Researcher: The target is a Myb/SANT-like DNA-binding domain-containing protein from Rhizophagus irregularis, possibly just one domain of it.

Target sequence: MAALVPFVPPPPPPFQWTINAARQLIAERRNLHQQFERIANRHHVNAWTIIANRVFAATGFAATSRQCSTKWNTLKRGYENLSRIINNNDDDILIISPNSFNRACFANMNDEFWLQTGNYY

Starting minibinder: MKNKKLSKEDKEAMKEIMKGLKEAFKELVRMIKNKKSPEEGDDFWDKLIDLAKEFRELKKTMKNANPEDKEEFEKLQPMLKILMNVFLLSMAKQ

Modelled complex:
Amino acid sequence: MAALVPFVPPPPPPFQWTINAARQLIAERRNLHQQFERIANRHHVNAWTIIANRVFAATGFAATSRQCSTKWNTLKRGYENLSRIINNNDDDILIISPNSFNRACFANMNDEFWLQTGNYY
Amino acid sequence: MKNKKLSKEDKEAMKEIMKGLKEAFKELVRMIKNKKSPEEGDDFWDKLIDLAKEFRELKKTMKNANPEDKEEFEKLQPMLKILMNVFLLSMAKQ
């Protein structure tokens, strides 16, 4: 019967990070920070694949290496904005309240580990 | 130009910011002692942001203020910074 409407499955829910998974992502990025310093940028996808696998193993949250690296960059920007607000810099930049997600992750990023160069001596 | 007395409105703004900071410290202590709802946390942060905006506006007039008023004004920034840091650090346990 040509009148059968093809079944179109509903779109999947939008991909959304949980706070728990984001905190795990931060922890795994911290654990691999020295590798990120030592390897060429073109090989960072390999480190992000390891991170993605570890986040899944710890939390059950399934994210691709690209989703992990994109989320990490978003988390860094949110942290930097919060830090700027807290320090009350004299810039003319409008104070915009960060989303609650970035506030929940602030303490997990407060050591600013990605800005530290490892000392191997 | 320098050593100006603050206007009545600016002195009132400074007092209102200090009052808001003191109330926020009391609320923060209560929130640390009790589990807060997400909405309560969002409302508290919004209060801190409003105080930060008021502080920035008052800062513009402090450039030429007399030393006594500058000294009182300078007490406000450390209080706000402590409130924001402690609140954000308290969220690590959620």

Modeller: Every structure here is a computed model, and every binding outcome a prediction drawn from it rather than a measurement.

Researcher: What does M91L do? The binder's Met91, in helix 3, packs against target Arg103 and Ala104, and its backbone hydrogen-bonds to target Arg23.

Modeller: Predicted affinity rises, so this mutant becomes the template. Leucine keeps those contacts, perhaps filling the spot with less flexibility. Helix 2 also changes partners: Ala52 and Arg56 reach target Leu94, while Trp45 and Ile49 lose some contacts.

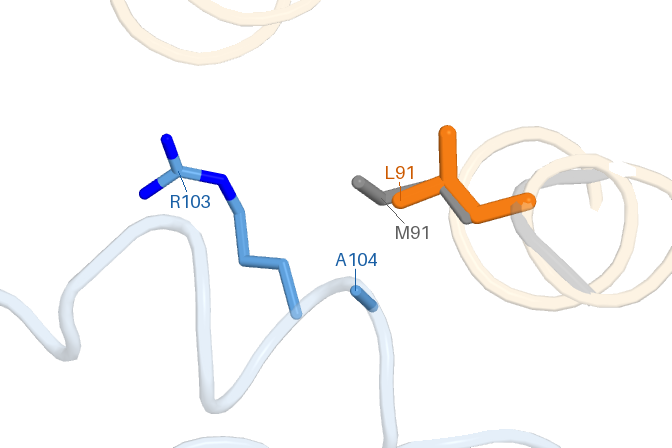
M91L beside target Arg103 and Ala104, with the old side chain gray, the new one orange and target residues blue. The close-ups each come from a single predicted structure, whose polar contacts are dashed; only those that persist from model to model count as bonds in the text.

Researcher: And A52K? Ala52, in helix 2, rests against target Leu94.

Modeller: A large predicted loss, with no reliable pose to explain it. The template stays.

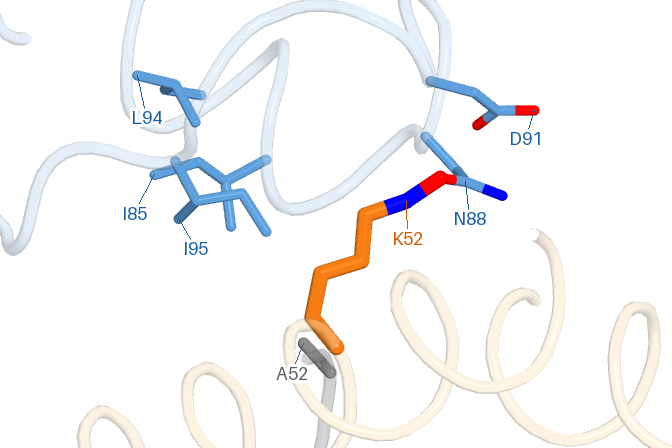
A52K with target Ile85, Asn88, Leu94 and Ile95.

Researcher: What about G20T+I49V? Gly20, in helix 1, has no lasting target contact; Ile49, in helix 2, grazes target Ile85 and Leu94.

Modeller: Predicted affinity falls. Thr20 makes no steady contact, Val49 only brushes target Ser97, and the binder's packing on Leu94 disappears. Valine may be too short, but the replacements aren't separated.

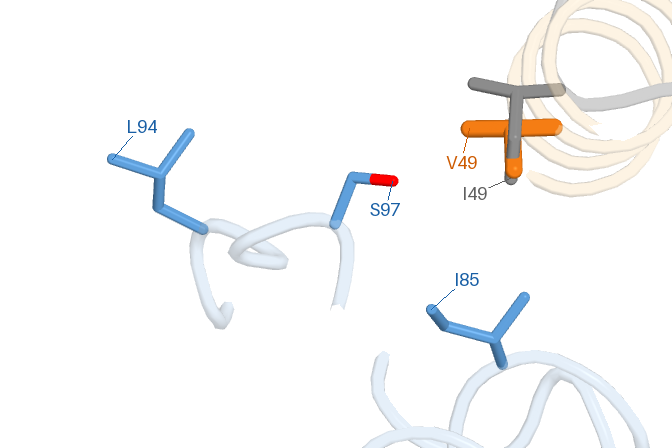
I49V with target Ile85, Leu94 and Ser97.

Researcher: How does R56L fare? Arg56, in helix 2, lies against target Asp91 and Leu94 and hydrogen-bonds to the Asp91 backbone.

Modeller: It brings a predicted loss. Leucine only skims target Asn89, Asp90 and Asp91, and Ala52 loses Leu94. In this template, it apparently gives up a hydrogen bond without finding compensating packing.

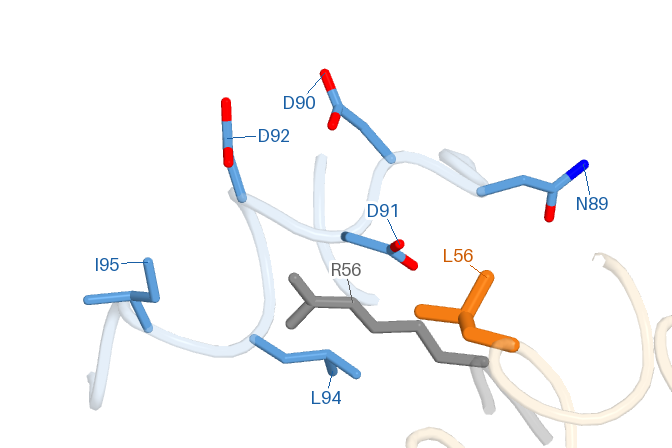
R56L with target Asn89, Asp90, Asp91 and Leu94.

Researcher: Take I49L+L91V. Ile49 lightly touches target Ile85 and Leu94; Leu91 sits against target Arg103 and Ala104, its backbone bonded to Arg23.

Modeller: Predicted affinity falls sharply, and no dependable pose emerges. Valine is shorter and less suited to helices than leucine, though either replacement could be responsible.

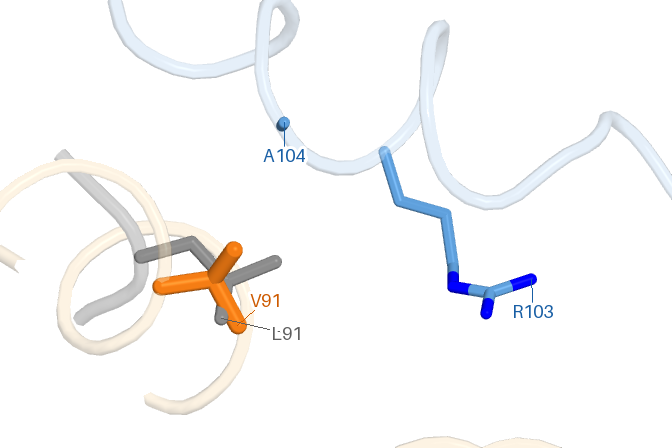
L91V with target Arg103 and Ala104.

Researcher: And R56K, at the arginine touching target Asp91 and Leu94?

Modeller: The prediction is a loss. Lysine still packs on Asp91, but bonds to the Asp90 backbone instead and misses Leu94. Positive charge alone seems insufficient to replace arginine here.

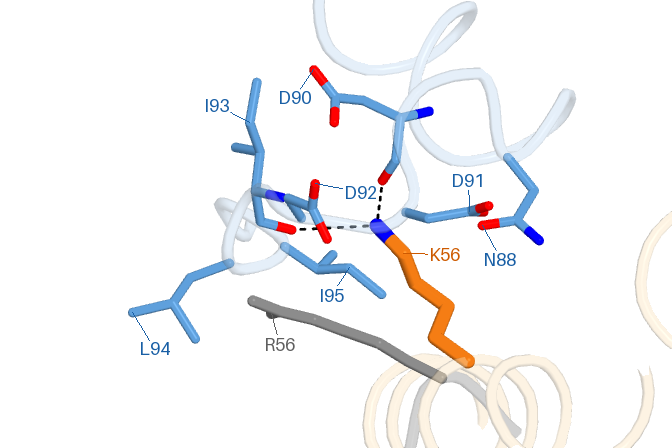
R56K with target Asp90, Asp91 and Leu94.

Researcher: What happens with N85W+A92Y in helix 3? Asn85 grazes target Ile86 and Phe106, and Ala92 grazes target Arg23 and Ala107.

Modeller: There is a large predicted loss and no trustworthy pose. One or both aromatic rings may be too bulky for these margins.

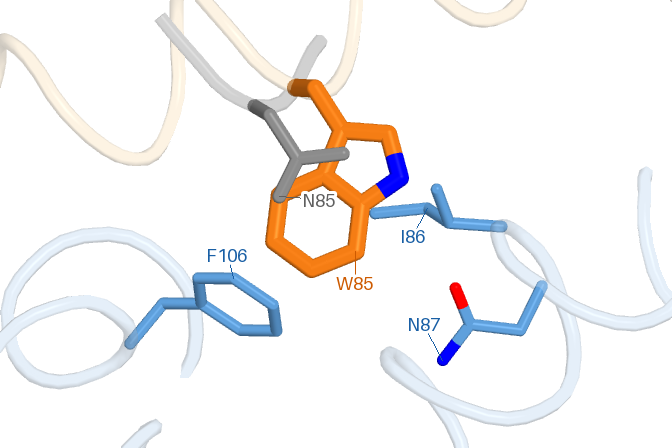
N85W with target Ile86, Asn87 and Phe106.

Researcher: Consider A52E+L88P. Ala52 touches target Leu94, while Leu88, in helix 3, packs against target Ile86, Arg103 and Phe106.

Modeller: Predicted affinity falls steeply, and the complex can't be placed with confidence. Proline could disrupt the helix and remove hydrophobic packing, but glutamate may contribute too.

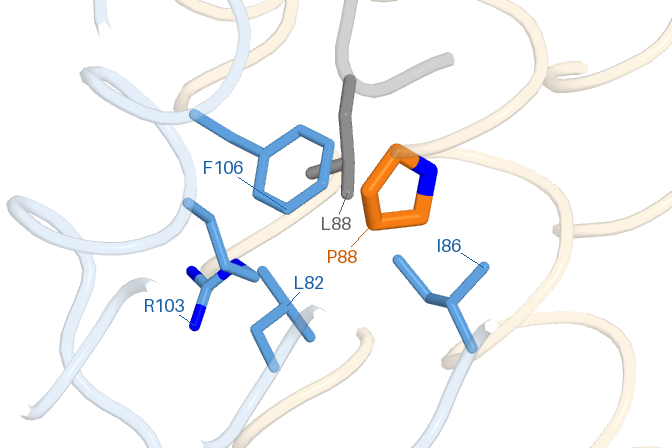
L88P with target Leu82, Ile86, Arg103 and Phe106.

Researcher: What about S37T+D46N+A52K? Ser37, in a loop, and Asp46, in helix 2, have no steady target contacts; Ala52 touches target Leu94.

Modeller: A predicted gain, and all three enter the template. Lys52 hydrogen-bonds to target Asn89 and the backbones of Ile85, Ile86 and Asn88, and packs on Asn89 and Ile95. Its amine plausibly suits the exposed carbonyls where that target helix ends. The binder's Lys59 and Gln77 also reach Asn89, while Arg56 leaves Leu94. Since A52K alone gives a large predicted loss, the companions seem to matter, though neither contacts the target steadily.

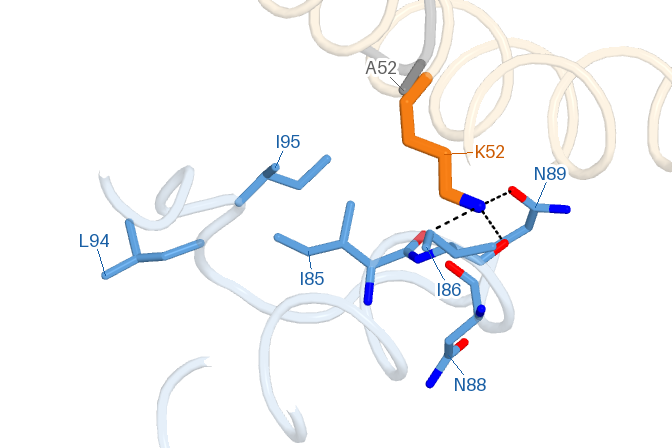
A52K with target Ile85, Ile86, Asn88, Asn89 and Ile95.

Researcher: And D42W? Asp42, in helix 2, forms a salt bridge with target Arg103.

Modeller: Predicted affinity falls a long way. Tryptophan packs against Arg103, and binder Phe55 and Leu89 pick up target Asn89 and Asn110, but that apparently cannot replace the charge pairing.

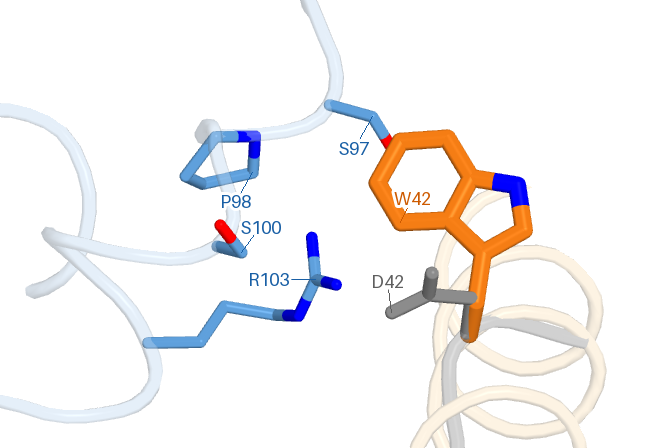
D42W with target Ser97, Pro98, Ser100 and Arg103.

Researcher: How about W45L+A92D? Trp45, in helix 2, packs on target Leu82 and Arg103 and hydrogen-bonds to Ser97; Ala92 brushes target Arg23 and Ala107.

Modeller: The predicted loss is large, with no credible pose. Leucine lacks tryptophan's broad ring and hydrogen-bond donor, a plausible cause, although aspartate's part is unknown.

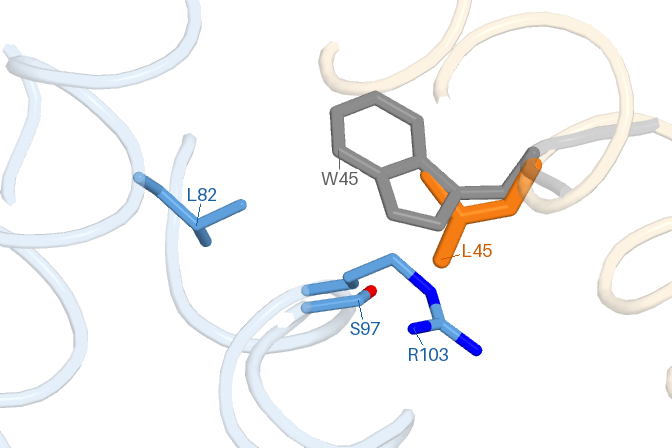
W45L, laid onto the template's pose, with target Leu82, Ser97 and Arg103.

Researcher: What does R56L do in this template? Arg56 now bonds to the backbone of target Asp90 and packs on Asp91 and Ile95.

Modeller: Predicted affinity rises, and the replacement is kept. Leucine packs against target Asn89, Ile93 and Ile95; binder Phe55 gains packing on Asn89 as Lys59 loses it. With Lys52 present, this stretch of the target probably sits differently, offering leucine a hydrophobic surface it previously missed.

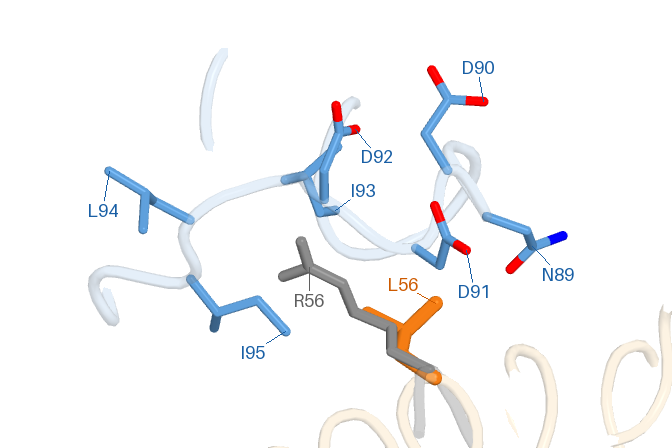
R56L with target Asn89, Ile93 and Ile95.

Researcher: And A13R+G20T? Both lie in helix 1, without steady target contacts.

Modeller: The pair yields a predicted gain and joins the template. Neither new residue engages the target, yet binder Ile49, Asn85 and Leu89 gain packing on target Ser97, Ile86 and Phe106, respectively. Replacing flexible glycine might steady the fold, but the contacts don't establish that or single out either replacement.

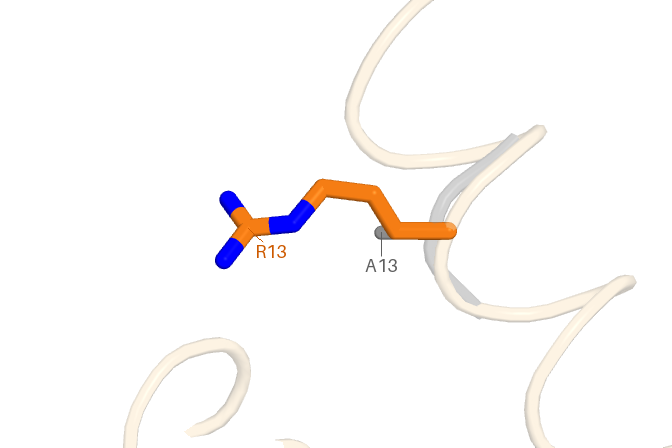
A13R, with no target residue close enough to draw.

Researcher: What about K59R? Lys59, in helix 2, hydrogen-bonds to the backbone of target Asn89.

Modeller: Predicted affinity falls heavily. Arginine forms a salt bridge with target Asp90, but Trp45 and Ile49 lose their contacts with target Ser97, and Lys52 slips off Ile95. The larger head group may unsettle more than the new bridge repays.

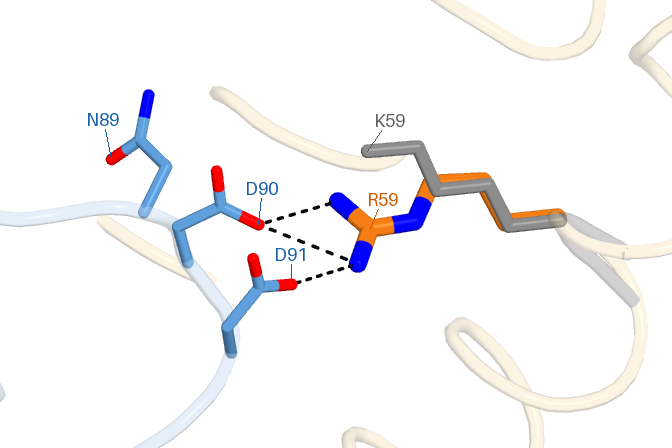
K59R, with the old binder laid onto the new pose, near target Asn89, Asp90 and Asp91.

Researcher: And E23A? The binder's Glu23, in helix 1, has no regular target partner.

Modeller: Predicted affinity is essentially unchanged, and the template stays. Alanine has no partner either, consistent with a position outside the interface.

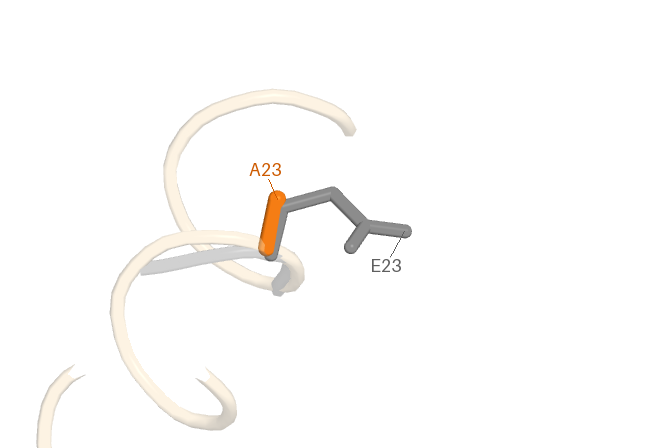
E23A, with no target residue near enough to show.

Researcher: Take K4H+K59R+Q77L. Lys4, in a loop, has no steady contact; Lys59 bonds to the backbone of target Asn89, and Gln77, in helix 3, packs on that residue.

Modeller: A large predicted loss follows. The pose shifts: His4 and Arg59 have no lasting contacts, and Leu77 meets target Leu94. Trp45 and Ile49 again let go of Ser97. K59R alone could account for this loss, so the others can't be judged.

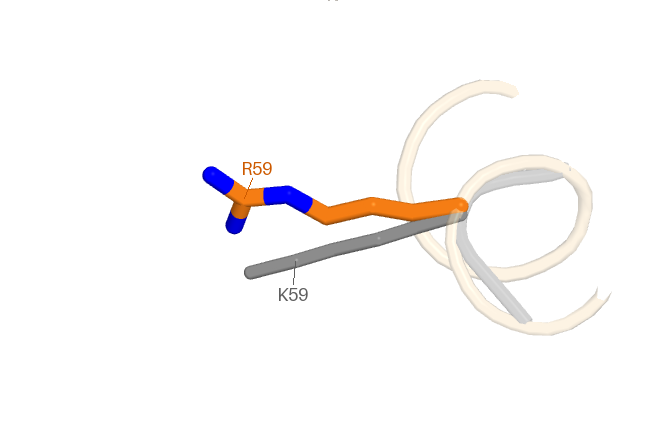
K59R, with the old binder laid onto the new pose and no target residue close enough to draw.

Researcher: How does I49N+F55L+K63E fare? Ile49 packs on target Ile85, Ile95 and Ser97; Phe55, in helix 2, on target Asn89; Lys63, in a loop, has no steady partner.

Modeller: Predicted affinity falls markedly. Asn49 only grazes Ile85 and Ser97, while Leu55 and Glu63 make no steady contact. Binder Lys52 and Lys53 lose Ile95, and Lys59 loses its hydrogen bond. Polar asparagine probably suits the isoleucines poorly, but the blame may be shared.

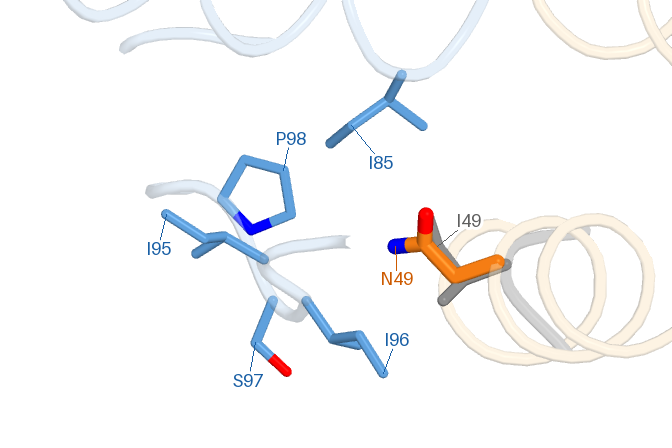
I49N with target Ile85, Ile95 and Ser97.

Researcher: And N85K? The binder's Asn85 now packs against target Ile86.

Modeller: The result is a large predicted loss. Lysine keeps Ile86 and bonds to the backbone of target Asn88, but in a different pose. A longer side chain may not fit the template's arrangement.

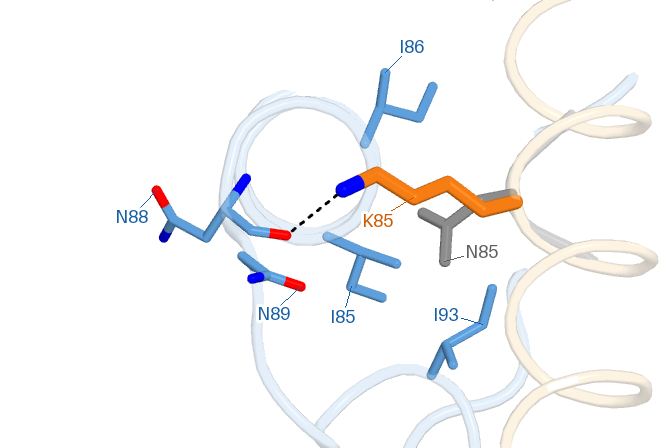
N85K, with the old binder laid onto the new pose, near target Ile85, Ile86 and Asn88.

Researcher: What about L76K? Leu76, in helix 3, has no steady target contact.

Modeller: Predicted affinity falls. Lys76 has no steady contact either. Gln77 gains a hydrogen bond to target Asn89, but Phe55 loses that residue, and Ile49 and Met84 lose target Ile85. Leucine may help hold the binder's helices in position.

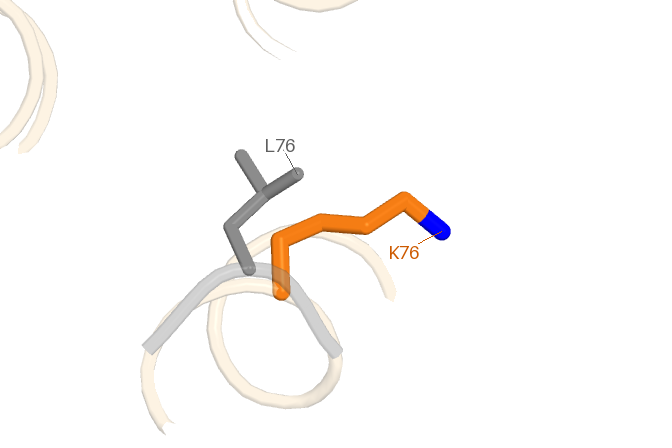
L76K, with no target residue within drawing range.

Researcher: Which design comes out best overall?

Modeller: The template carrying A13R+G20T+S37T+D46N+A52K+R56L+M91L, which has a confidently modelled interface and a large predicted gain over the start.

Final sequence: MKNKKLSKEDKERMKEIMKTLKEAFKELVRMIKNKKTPEEGDDFWNKLIDLKKEFLELKKTMKNANPEDKEEFEKLQPMLKILMNVFLLSLAKQ

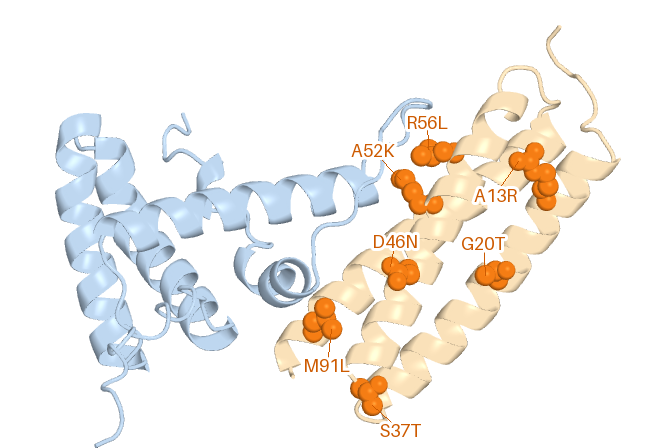
The final complex, target pale blue and binder pale orange, with side chains that differ from the start as orange spheres.

Researcher: What does this target want from a binder?

Modeller: The predictions favor an interface carried by helices 2 and 3. Around target Arg103, they favor an acidic residue at binder position 42, tryptophan at 45, and leucines at 88 and 91. Hydrophobic Ile49 and Met84 cover target Ile85, while Leu89 covers Phe106 and Ala107. For the target loop around Asn89 and Ile95, they favor lysines at 52 and 59 to donate hydrogen bonds, with leucine at 56 for packing. Context matters: Lys52 is favored only alongside Thr37 and Asn46, and Leu56 only once those three are present.

They disfavor losing the charge at 42, arginine at 59, and lysine at 76 or 85. Less certainly, because these replacements come in combinations, they disfavor proline at 88, smaller side chains at 45, 49 or 91, and bulky ones at 85 or 92. An added salt bridge or hydrogen bond is best avoided if it displaces the existing packing.